Designing a nanobody against a bacterial antibiotic biosynthesis monooxygenase

The starting design is a 118-residue nanobody (VHH) with no reliably modeled position on its target, an antibiotic biosynthesis monooxygenase from Gammaproteobacteria. All structures and outcomes here are computed rather than measured, so read each binding effect as a prediction.

Target sequence: MSYQLIVQFKVKDGKADQFVEIMQNAKSRIAEAPGCQGVEVLLSADNPNKVVLSEVWETTELHDQYAAKMRESGSMDQMATFLDGMPESEIFEIK

Starting nanobody: QVQLVETGGGLVQAGGSLRLSCATSGFIPHLYVEGWYRQAPGKERELVASINSYGFIYYADSVKGRFTISRDNAKNTISLEMNSLKPDDTAVYYCNIARYNNPGEGNWGQGTQVTVSS

The predicted pose of the binder on its target:
């Protein structure tokens, strides 16, 4: 059984293209994490400041291990400068 | 259920510093937002700072540069380091943990009073 993580970013006006580029550069690192089965970066067709990161994980435990590594790295601080607030996220069981 | 206990409040002179702590116990979801809120008399509770399970941090404009949120994963504790305190920071401070997309909902602690004298 696998899991889908959806992360929604509200990007500051005028920053979406740069943020998408940062996310595209991060895709290969995320995809190489143990348990990651796919990564997509999505830009809303109707809202130019909404970016979505979609990740597929083999288990929630492997996802949690990756989240802990990101927390320890502090790399979210730089990405936060592009955002209007906390990203929203949810992890779903794929049926 | 998650239980939350705030400590570290008190009386301090303007310009001073305090460090608040919030210990969490019980079930913690895979995706969460932890944060500090405050409520002054006659005002609504407001978000001060938050940190999510990936380490994204948010600060209210009124506290940027003065307050620092951090998390000690080994102790399941979040902290708020408050520097350059102003009388306007006087409030009851609450910690909160909520699922992913609802940082103002979920489990609350009992609160700790911070009073900043001029």
């Amino acid at each position: 059984m696998s899991y889908q993580l959806i992360v929604q970013f509200k990007v500051k006006d005028g920053k979406a293209d740069q943020f998408v580029e940062i996310m595209q550069n991060a895709k290969s690192r995320i995809a190489e994490a143990p348990g990651c089965q796919g990564v997509e970066v999505l830009l809303s067709a109707d809202n130019p400041n909404k970016v979505v990161l979609s990740e597929v994980w083999e288990t929630t435990e492997l996802h949690d291990q990756y989240a802990a590594k990101m927390r320890e790295s502090g790399s979210m601080d730089q990405m936060a400068t592009f955002l209007d607030g906390m990203p929203e996220s949810e992890i779903f069981e794929i049926k | 259920q998650v239980q939350l206990v705030e400590t570290g409040g008190g009386l301090v002179q303007a310009g001073g510093s305090l460090r608040l702590s919030c210990a969490t116990s019980g079930f913690i979801p895979h995706l969460y937002v932890e944060g500090w809120y405050r409520q002054a008399p006659g005002k609504e509770r407001e978000l001060v700072a938050s940190i999510n399970s990936y380490g994204f941090i948010y600060y209210a404009d009124s506290v940027k540069g003065r307050f620092t949120i951090s998390r000690d994963n080994a102790k399941n504790t979040i902290s708020l380091e408050m520097n350059s305190l102003k009388p306007d920071d006087t409030a009851v401070y609450y910690c909160n943990i909520a699922r992913y997309n609802n940082p103002g909902e979920g489990n609350w602690g009992q609160g700790t009073q911070v009073t900043v004298s001029s």

Numbering runs sequentially along each chain and follows no antibody scheme. Mutations are always in the binder, and each variant is compared with the parent sequence, the best design so far.

1. Applied to this binder, H30G is predicted to be detrimental to binding. It removes an imidazole ring from CDR1 and frees the backbone, which may make the loop harder to order. Neither version has a dependable pose, so contacts cannot confirm this. H30 stays.

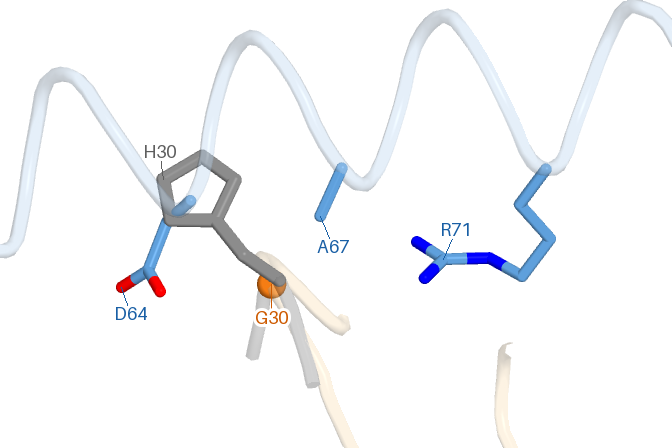
H30G near target D64, A67 and R71, with the parent laid onto the variant's pose; close-ups show old side chains in gray, new ones in orange and target residues in blue. Dashes in these pictures mark polar contacts in a single prediction; a bond that most other predictions lack is treated as absent in the text.

2. When F56W is applied, the modeled interaction with the target weakens. This CDR2 side chain remains aromatic but grows and gains a hydrogen-bond donor. The bulk may be unwelcome, though the binder's placement is too uncertain to identify a clash. F56 is retained.

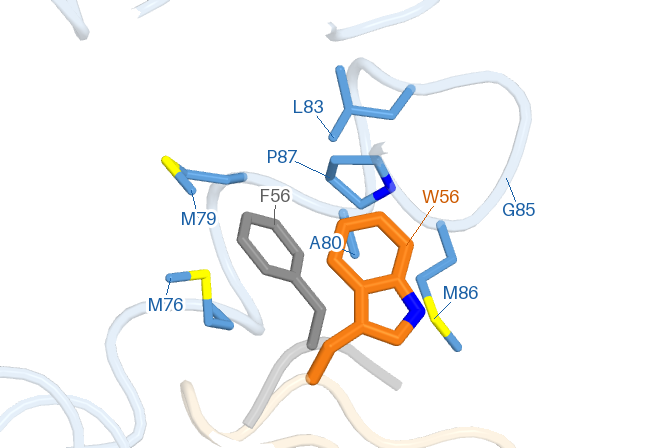
F56W among target M76, M79, A80, L83 and M86.

3. What is modeled here is L31I, and it appears to impair binding. Isoleucine matches leucine in size but branches closer to the backbone. With no settled interface to inspect, we can only suspect that shape matters at this CDR1 position. The parent sequence is unchanged.

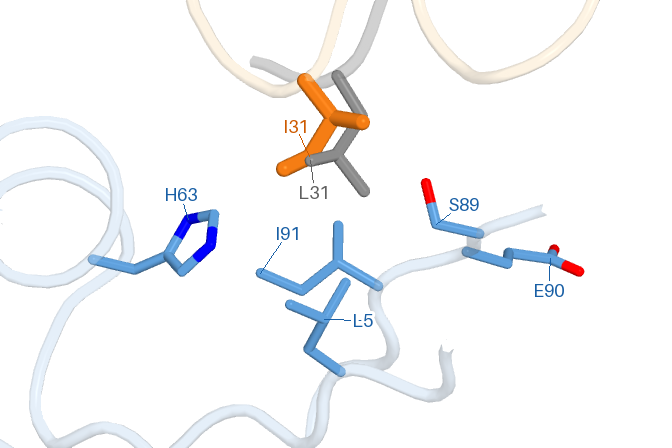
L31I beside target L5, H63, S89, E90 and I91.

4. What Y54F does to predicted binding, relative to the parent sequence, is reduce it. Only a hydroxyl is removed from CDR2, which suggests that this polar group is useful, although neither model reliably shows a partner for it. Tyrosine stays.

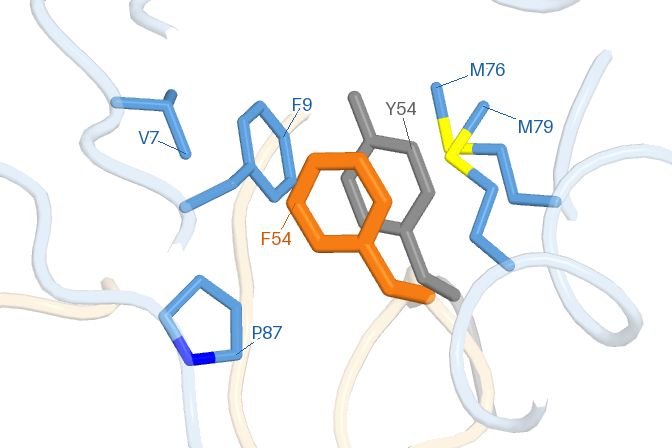
Y54F near target V7, F9, M76 and M79, with the parent laid onto the variant's pose.

5. In silico, S53K/G104N should lower affinity for the target. CDR2 gains a long, positive side chain while CDR3 loses a flexible glycine. The pose remains unresolved and the two effects cannot be separated. Both mutations are dropped.

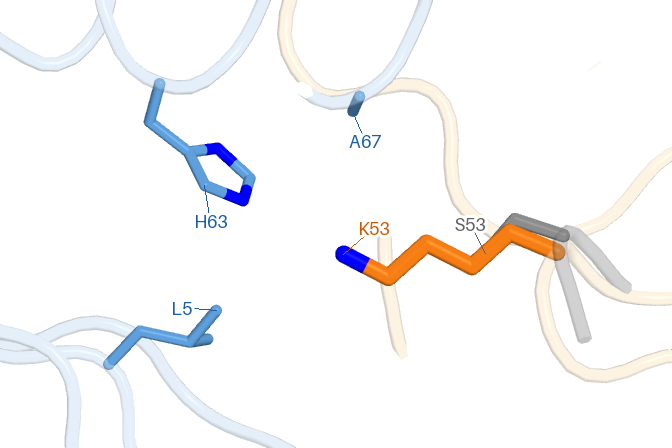
S53K near target L5, H63 and A67, with the parent superimposed on the variant's pose.

6. Applied to this binder, Y54Q/F56V is predicted to harm binding. Two CDR2 rings give way to a flexible amide and a small branched side chain. Lost aromatic surface is a plausible cause, but there are no trustworthy contacts to check. Both rings stay.

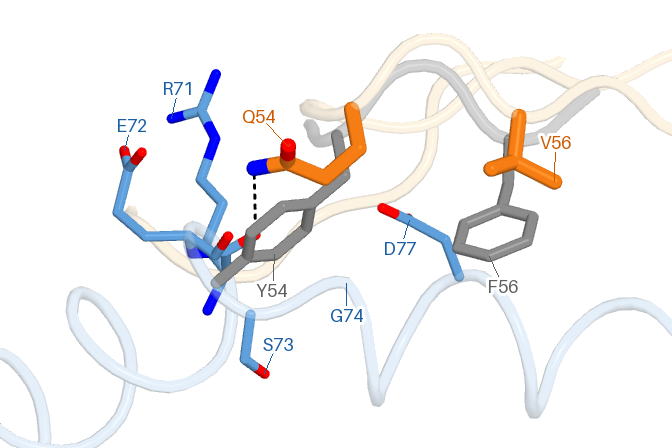
Y54Q/F56V near target R71, E72 and D77, with the parent laid onto the variant's pose.

7. When Y32E/I57V is applied, binding is expected to weaken. A negative charge replaces a CDR1 ring, and a CDR2 side chain loses one carbon. Either could be responsible, and the uncertain models cannot say which. The variant is set aside.

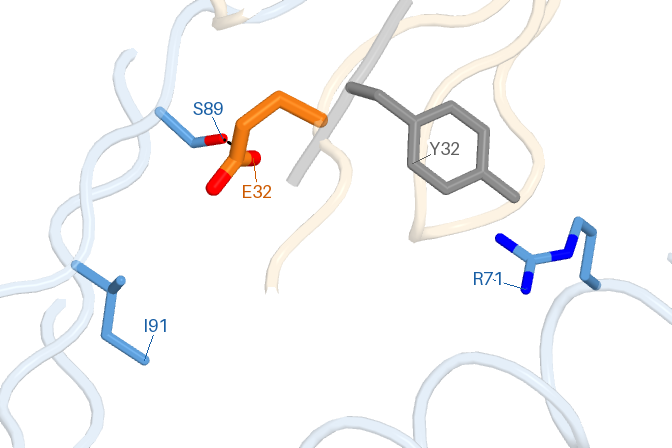
Y32E with target R71, S89 and I91.

8. The mutation modeled in this case is N101K, and it appears to leave binding about the same. The variant does have a defined pose, in which the new CDR3 lysine forms a salt bridge with E90 on a target strand. The cost of desolvating the charges and ordering the lysine may cancel their attraction. The parent sequence keeps N101.

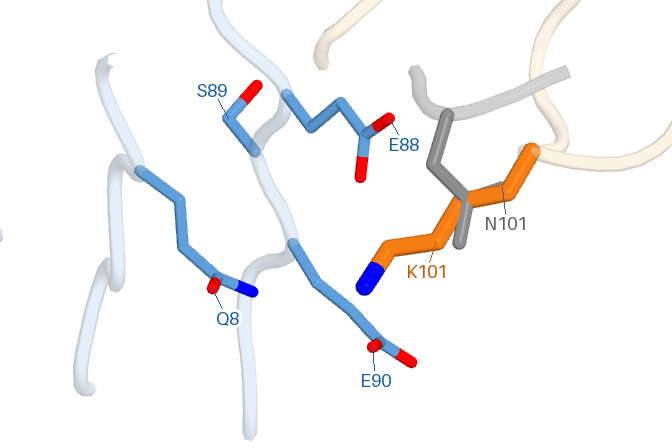
N101K beside target Q8, E88, S89 and E90.

9. Relative to the parent sequence, Y32F/F56G reduces predicted binding. CDR1 loses a hydroxyl and CDR2 an entire side chain, and neither design is placed with confidence. Every replacement of F56 so far has fared worse, consistent with a preference for phenylalanine, though Y32F may contribute here. Neither mutation is kept.

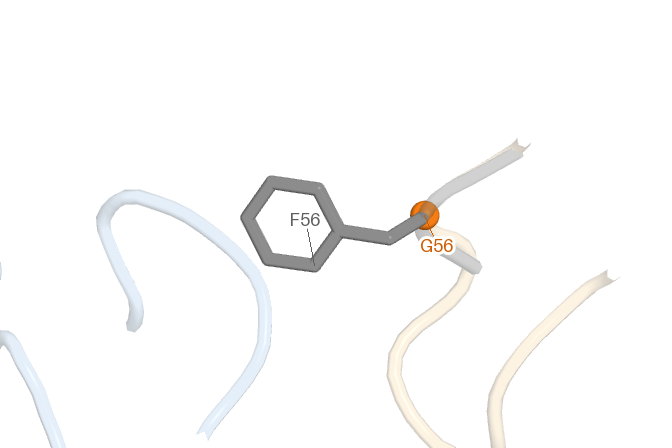
F56G with the parent laid onto the variant's pose and no target residue close enough to draw.

10. In silico, H30R/G55Y should lower affinity. It puts a long cation in CDR1 and a large ring in place of a CDR2 glycine. Glycine permits turns that other residues make poorly, but without a reliable pose that explanation is conjecture. The parent sequence stands.

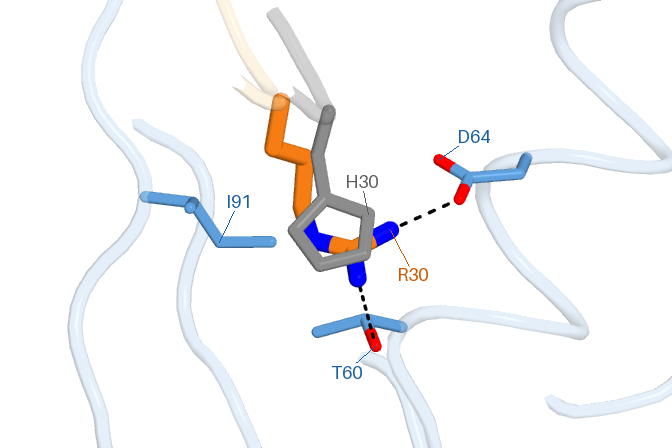
H30R near target T60, D64 and I91.

11. Applied to this binder, Y32K is predicted to be detrimental. This time the CDR1 tyrosine is replaced alone, so the loss belongs to position 32. No dependable contacts explain it, but a preference for tyrosine would also fit the variants carrying glutamate and phenylalanine. Y32 remains.

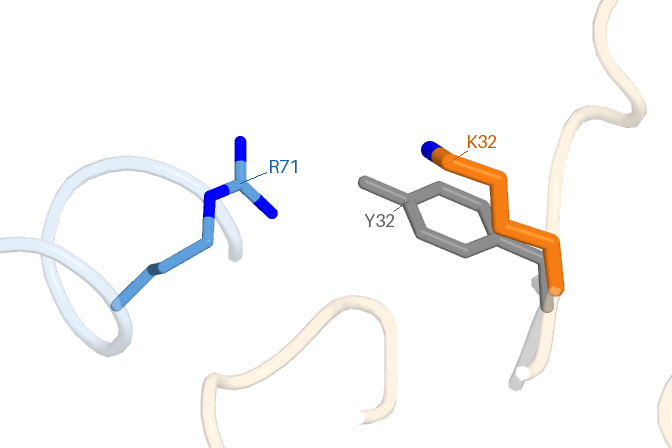
Y32K beside target R71.

12. When Y100P is applied, predicted binding strengthens. The binder now takes a defined pose, yet the CDR3 proline only grazes target S89, so direct contact hardly explains the gain. Proline may restrict the loop to a useful shape, or the tyrosine may have been in the way. This variant becomes the parent sequence.

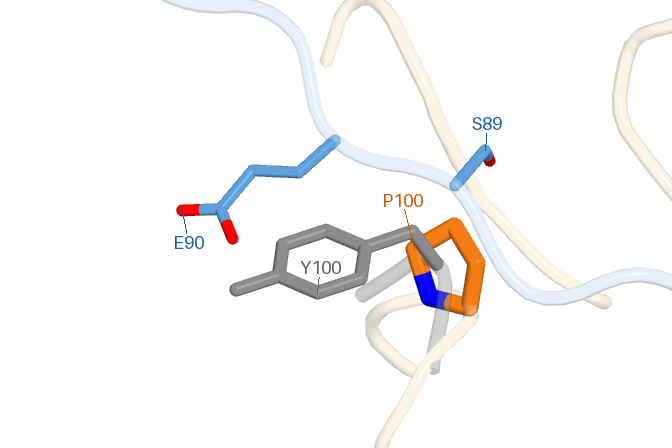
Y100P beside target S89 and E90.

13. What is modeled here is L31P/Y54T, and it appears to impair binding severely. In the parent sequence, binder L31 rests against target strand residues L5, S89, E90 and I91. Binder Y54 hydrogen-bonds to target H63 and packs against helical H63 and A67 and loop residue M76. The variant has no reliable pose. Proline and threonine probably cannot fill the same spaces, and proline may also distort CDR1, but their shares of the loss are unknown. Both are discarded.

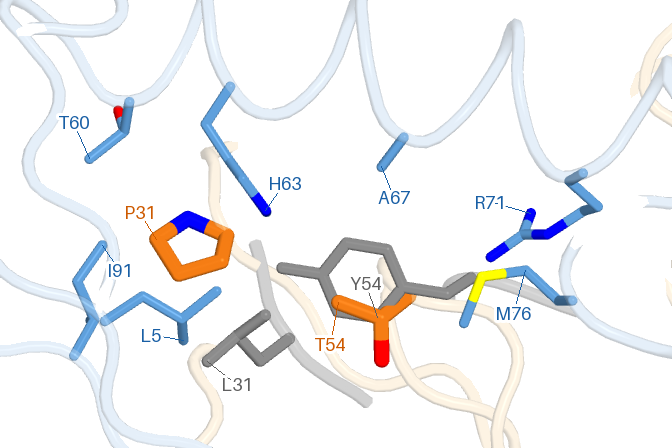
L31P/Y54T with target L5, H63, A67, M76 and I91.

14. What N52F does to predicted binding is improve it greatly. The CDR2 asparagine lies against target M86, whereas phenylalanine packs against L83 and P87. These loop residues are nonpolar, so a ring probably suits them better than an amide that needs hydrogen-bond partners. Contacts also shift elsewhere. Binder Y32 gains packing and a backbone hydrogen bond with target R71, and binder E34 gains a salt bridge to the same arginine. Binder S53 loses its backbone bond to that residue, while binder Y54 loses its bond to target H63 and its contact with M76. One mutation can thus rearrange much of an interface. N52F joins Y100P in the parent sequence.

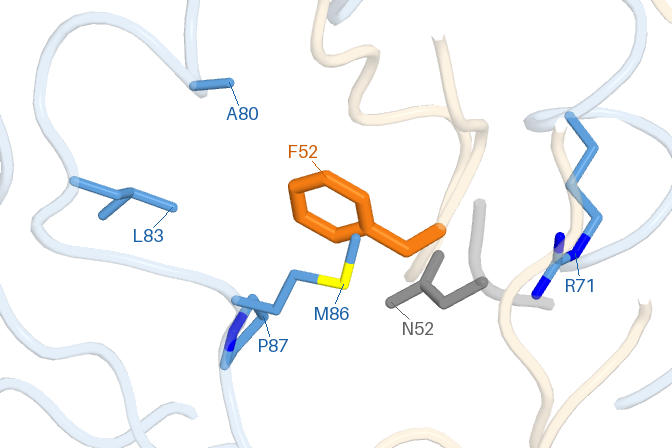
N52F with target R71, A80, L83, M86 and P87.

15. In silico, Y32G/I51A should lower affinity sharply. In the parent sequence, Y32 of CDR1 and I51 of CDR2 both pack against target R71 and hydrogen-bond to it through their backbones. The variant keeps those backbone groups but loses its defined pose. The side chains may be needed to enclose the arginine or to hold the backbone in position, though neither mutation is isolated here. Both are rejected.

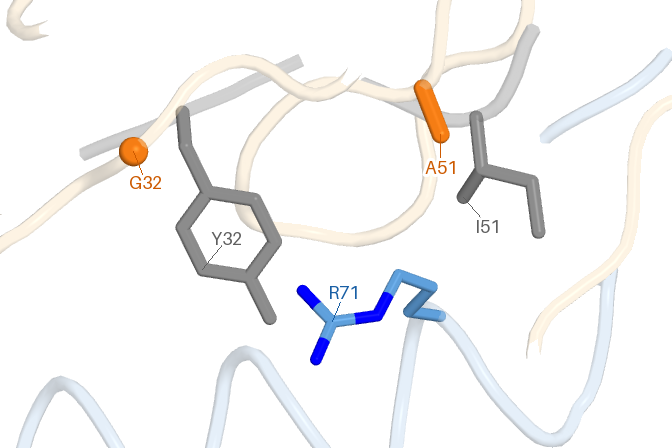
Y32G/I51A around target R71.

16. Applied to this binder, V33T is predicted to be highly detrimental. V33 in CDR1 packs against target M86, and with threonine the binder can no longer be placed reliably. The two side chains have nearly the same shape, with a hydroxyl replacing a methyl, so the likely cost is a polar group in nonpolar surroundings. Valine is retained.

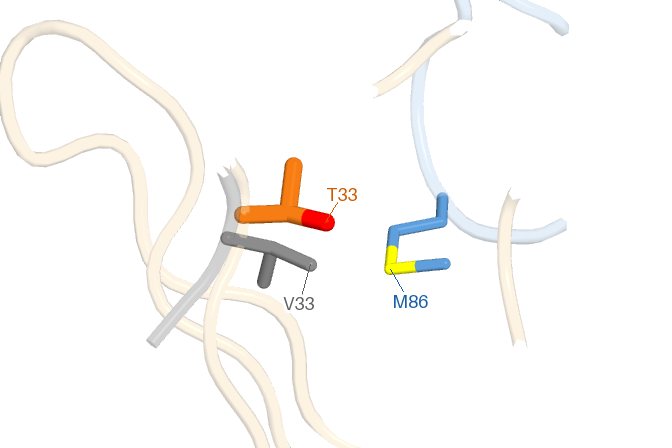
V33T beside target M86.

17. When E34K is applied, binding is expected to weaken greatly. E34 in CDR1 forms a salt bridge with target R71, and the variant has no settled pose. Reversing the charge removes that attraction and probably sets two positive groups against each other. The parent sequence keeps glutamate.

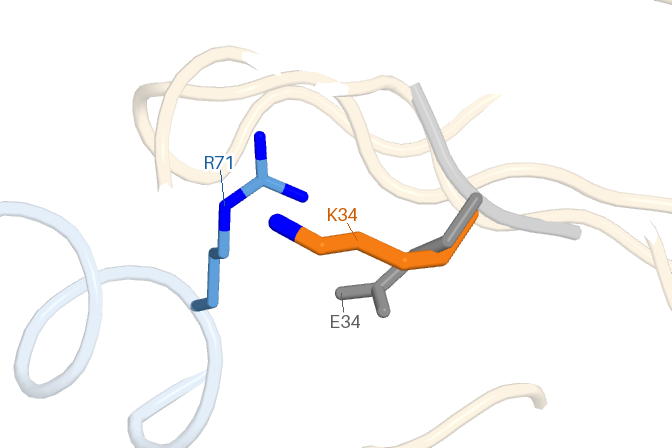
E34K beside target R71, with the variant laid onto the parent's pose.

18. What is modeled in this case is Y58I/P100L, and it appears to enhance binding greatly. In CDR2, Y58 only brushes target A80, whereas isoleucine packs against both A80 and M86. In CDR3, leucine keeps proline's light contacts with target P87 and S89 and adds another with M86. Binder S53 regains its backbone hydrogen bond to target R71, and binder G55 bonds backbone to backbone with target D77, while binder N101 loses its packing against target E88. A closer nonpolar fit may account for the gain, but neither mutation can be credited alone. Since leucine serves at position 100, the earlier benefit there may owe more to removing tyrosine than to proline's rigidity. Both mutations are kept.

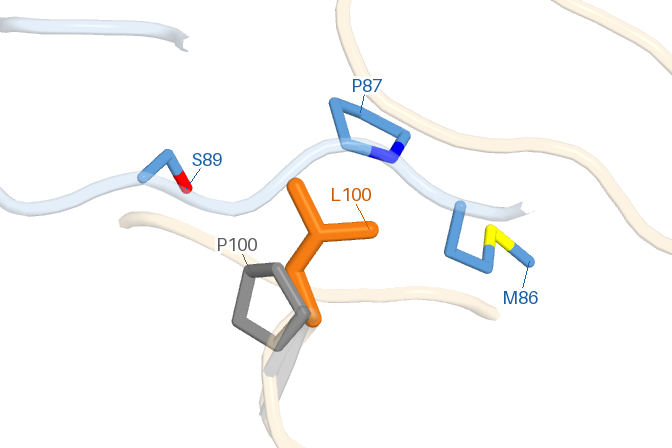
P100L near target M86, P87 and S89.

The best design overall is variant 18, which carries N52F/Y58I/Y100L relative to the start. Its predicted binding is far better than that of the starting design, and its interface is modeled with confidence.

Final nanobody: QVQLVETGGGLVQAGGSLRLSCATSGFIPHLYVEGWYRQAPGKERELVASIFSYGFIIYADSVKGRFTISRDNAKNTISLEMNSLKPDDTAVYYCNIARLNNPGEGNWGQGTQVTVSS

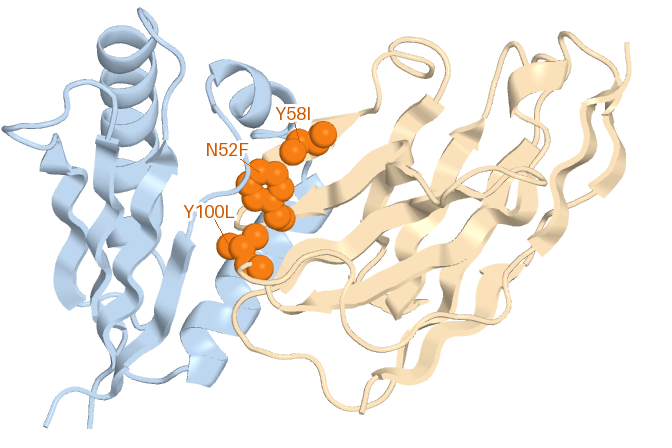
The whole final complex, with the target in pale blue, the binder in pale orange and side chains that differ from the start as orange spheres.

What does this target want from a binder? The predictions first favor nonpolar side chains against the patch formed by target A80, L83, M86 and P87. The binder supplies phenylalanine at 52, valine at 33 and isoleucine at 58, the first two supported by single mutations. Binder F56 extends this packing to target F9, F19, M76 and M79. At the edge of the patch, binder position 100 does better with proline, or with leucine alongside I58, than with tyrosine.

They also favor surrounding target R71. That takes a negative charge at binder position 34, packing from binder Y32 and I51, and backbone hydrogen bonds from binder positions 32, 51 and 53.

Elsewhere, the models favor leucine at binder position 31, against the target strands, and tyrosine at 54. In the final complex this tyrosine lies among target I30, H63, Y66, A67 and M70 and hydrogen-bonds to target E55, so a ring with a polar tip appears to suit it. Binder H30 adds a hydrogen bond to target D64, and binder N101 one to the backbone of target S89. The binder's framework residue N73, never varied, bonds to target A68 and E72.

The predictions argue against a polar side chain at binder position 33, a positive charge at 32 or 34, and a larger ring at 56. They also disfavor shrinking the side chains at 30, 31, 32, 51, 54 and 56, although much of that evidence comes from paired mutations or uncertain poses.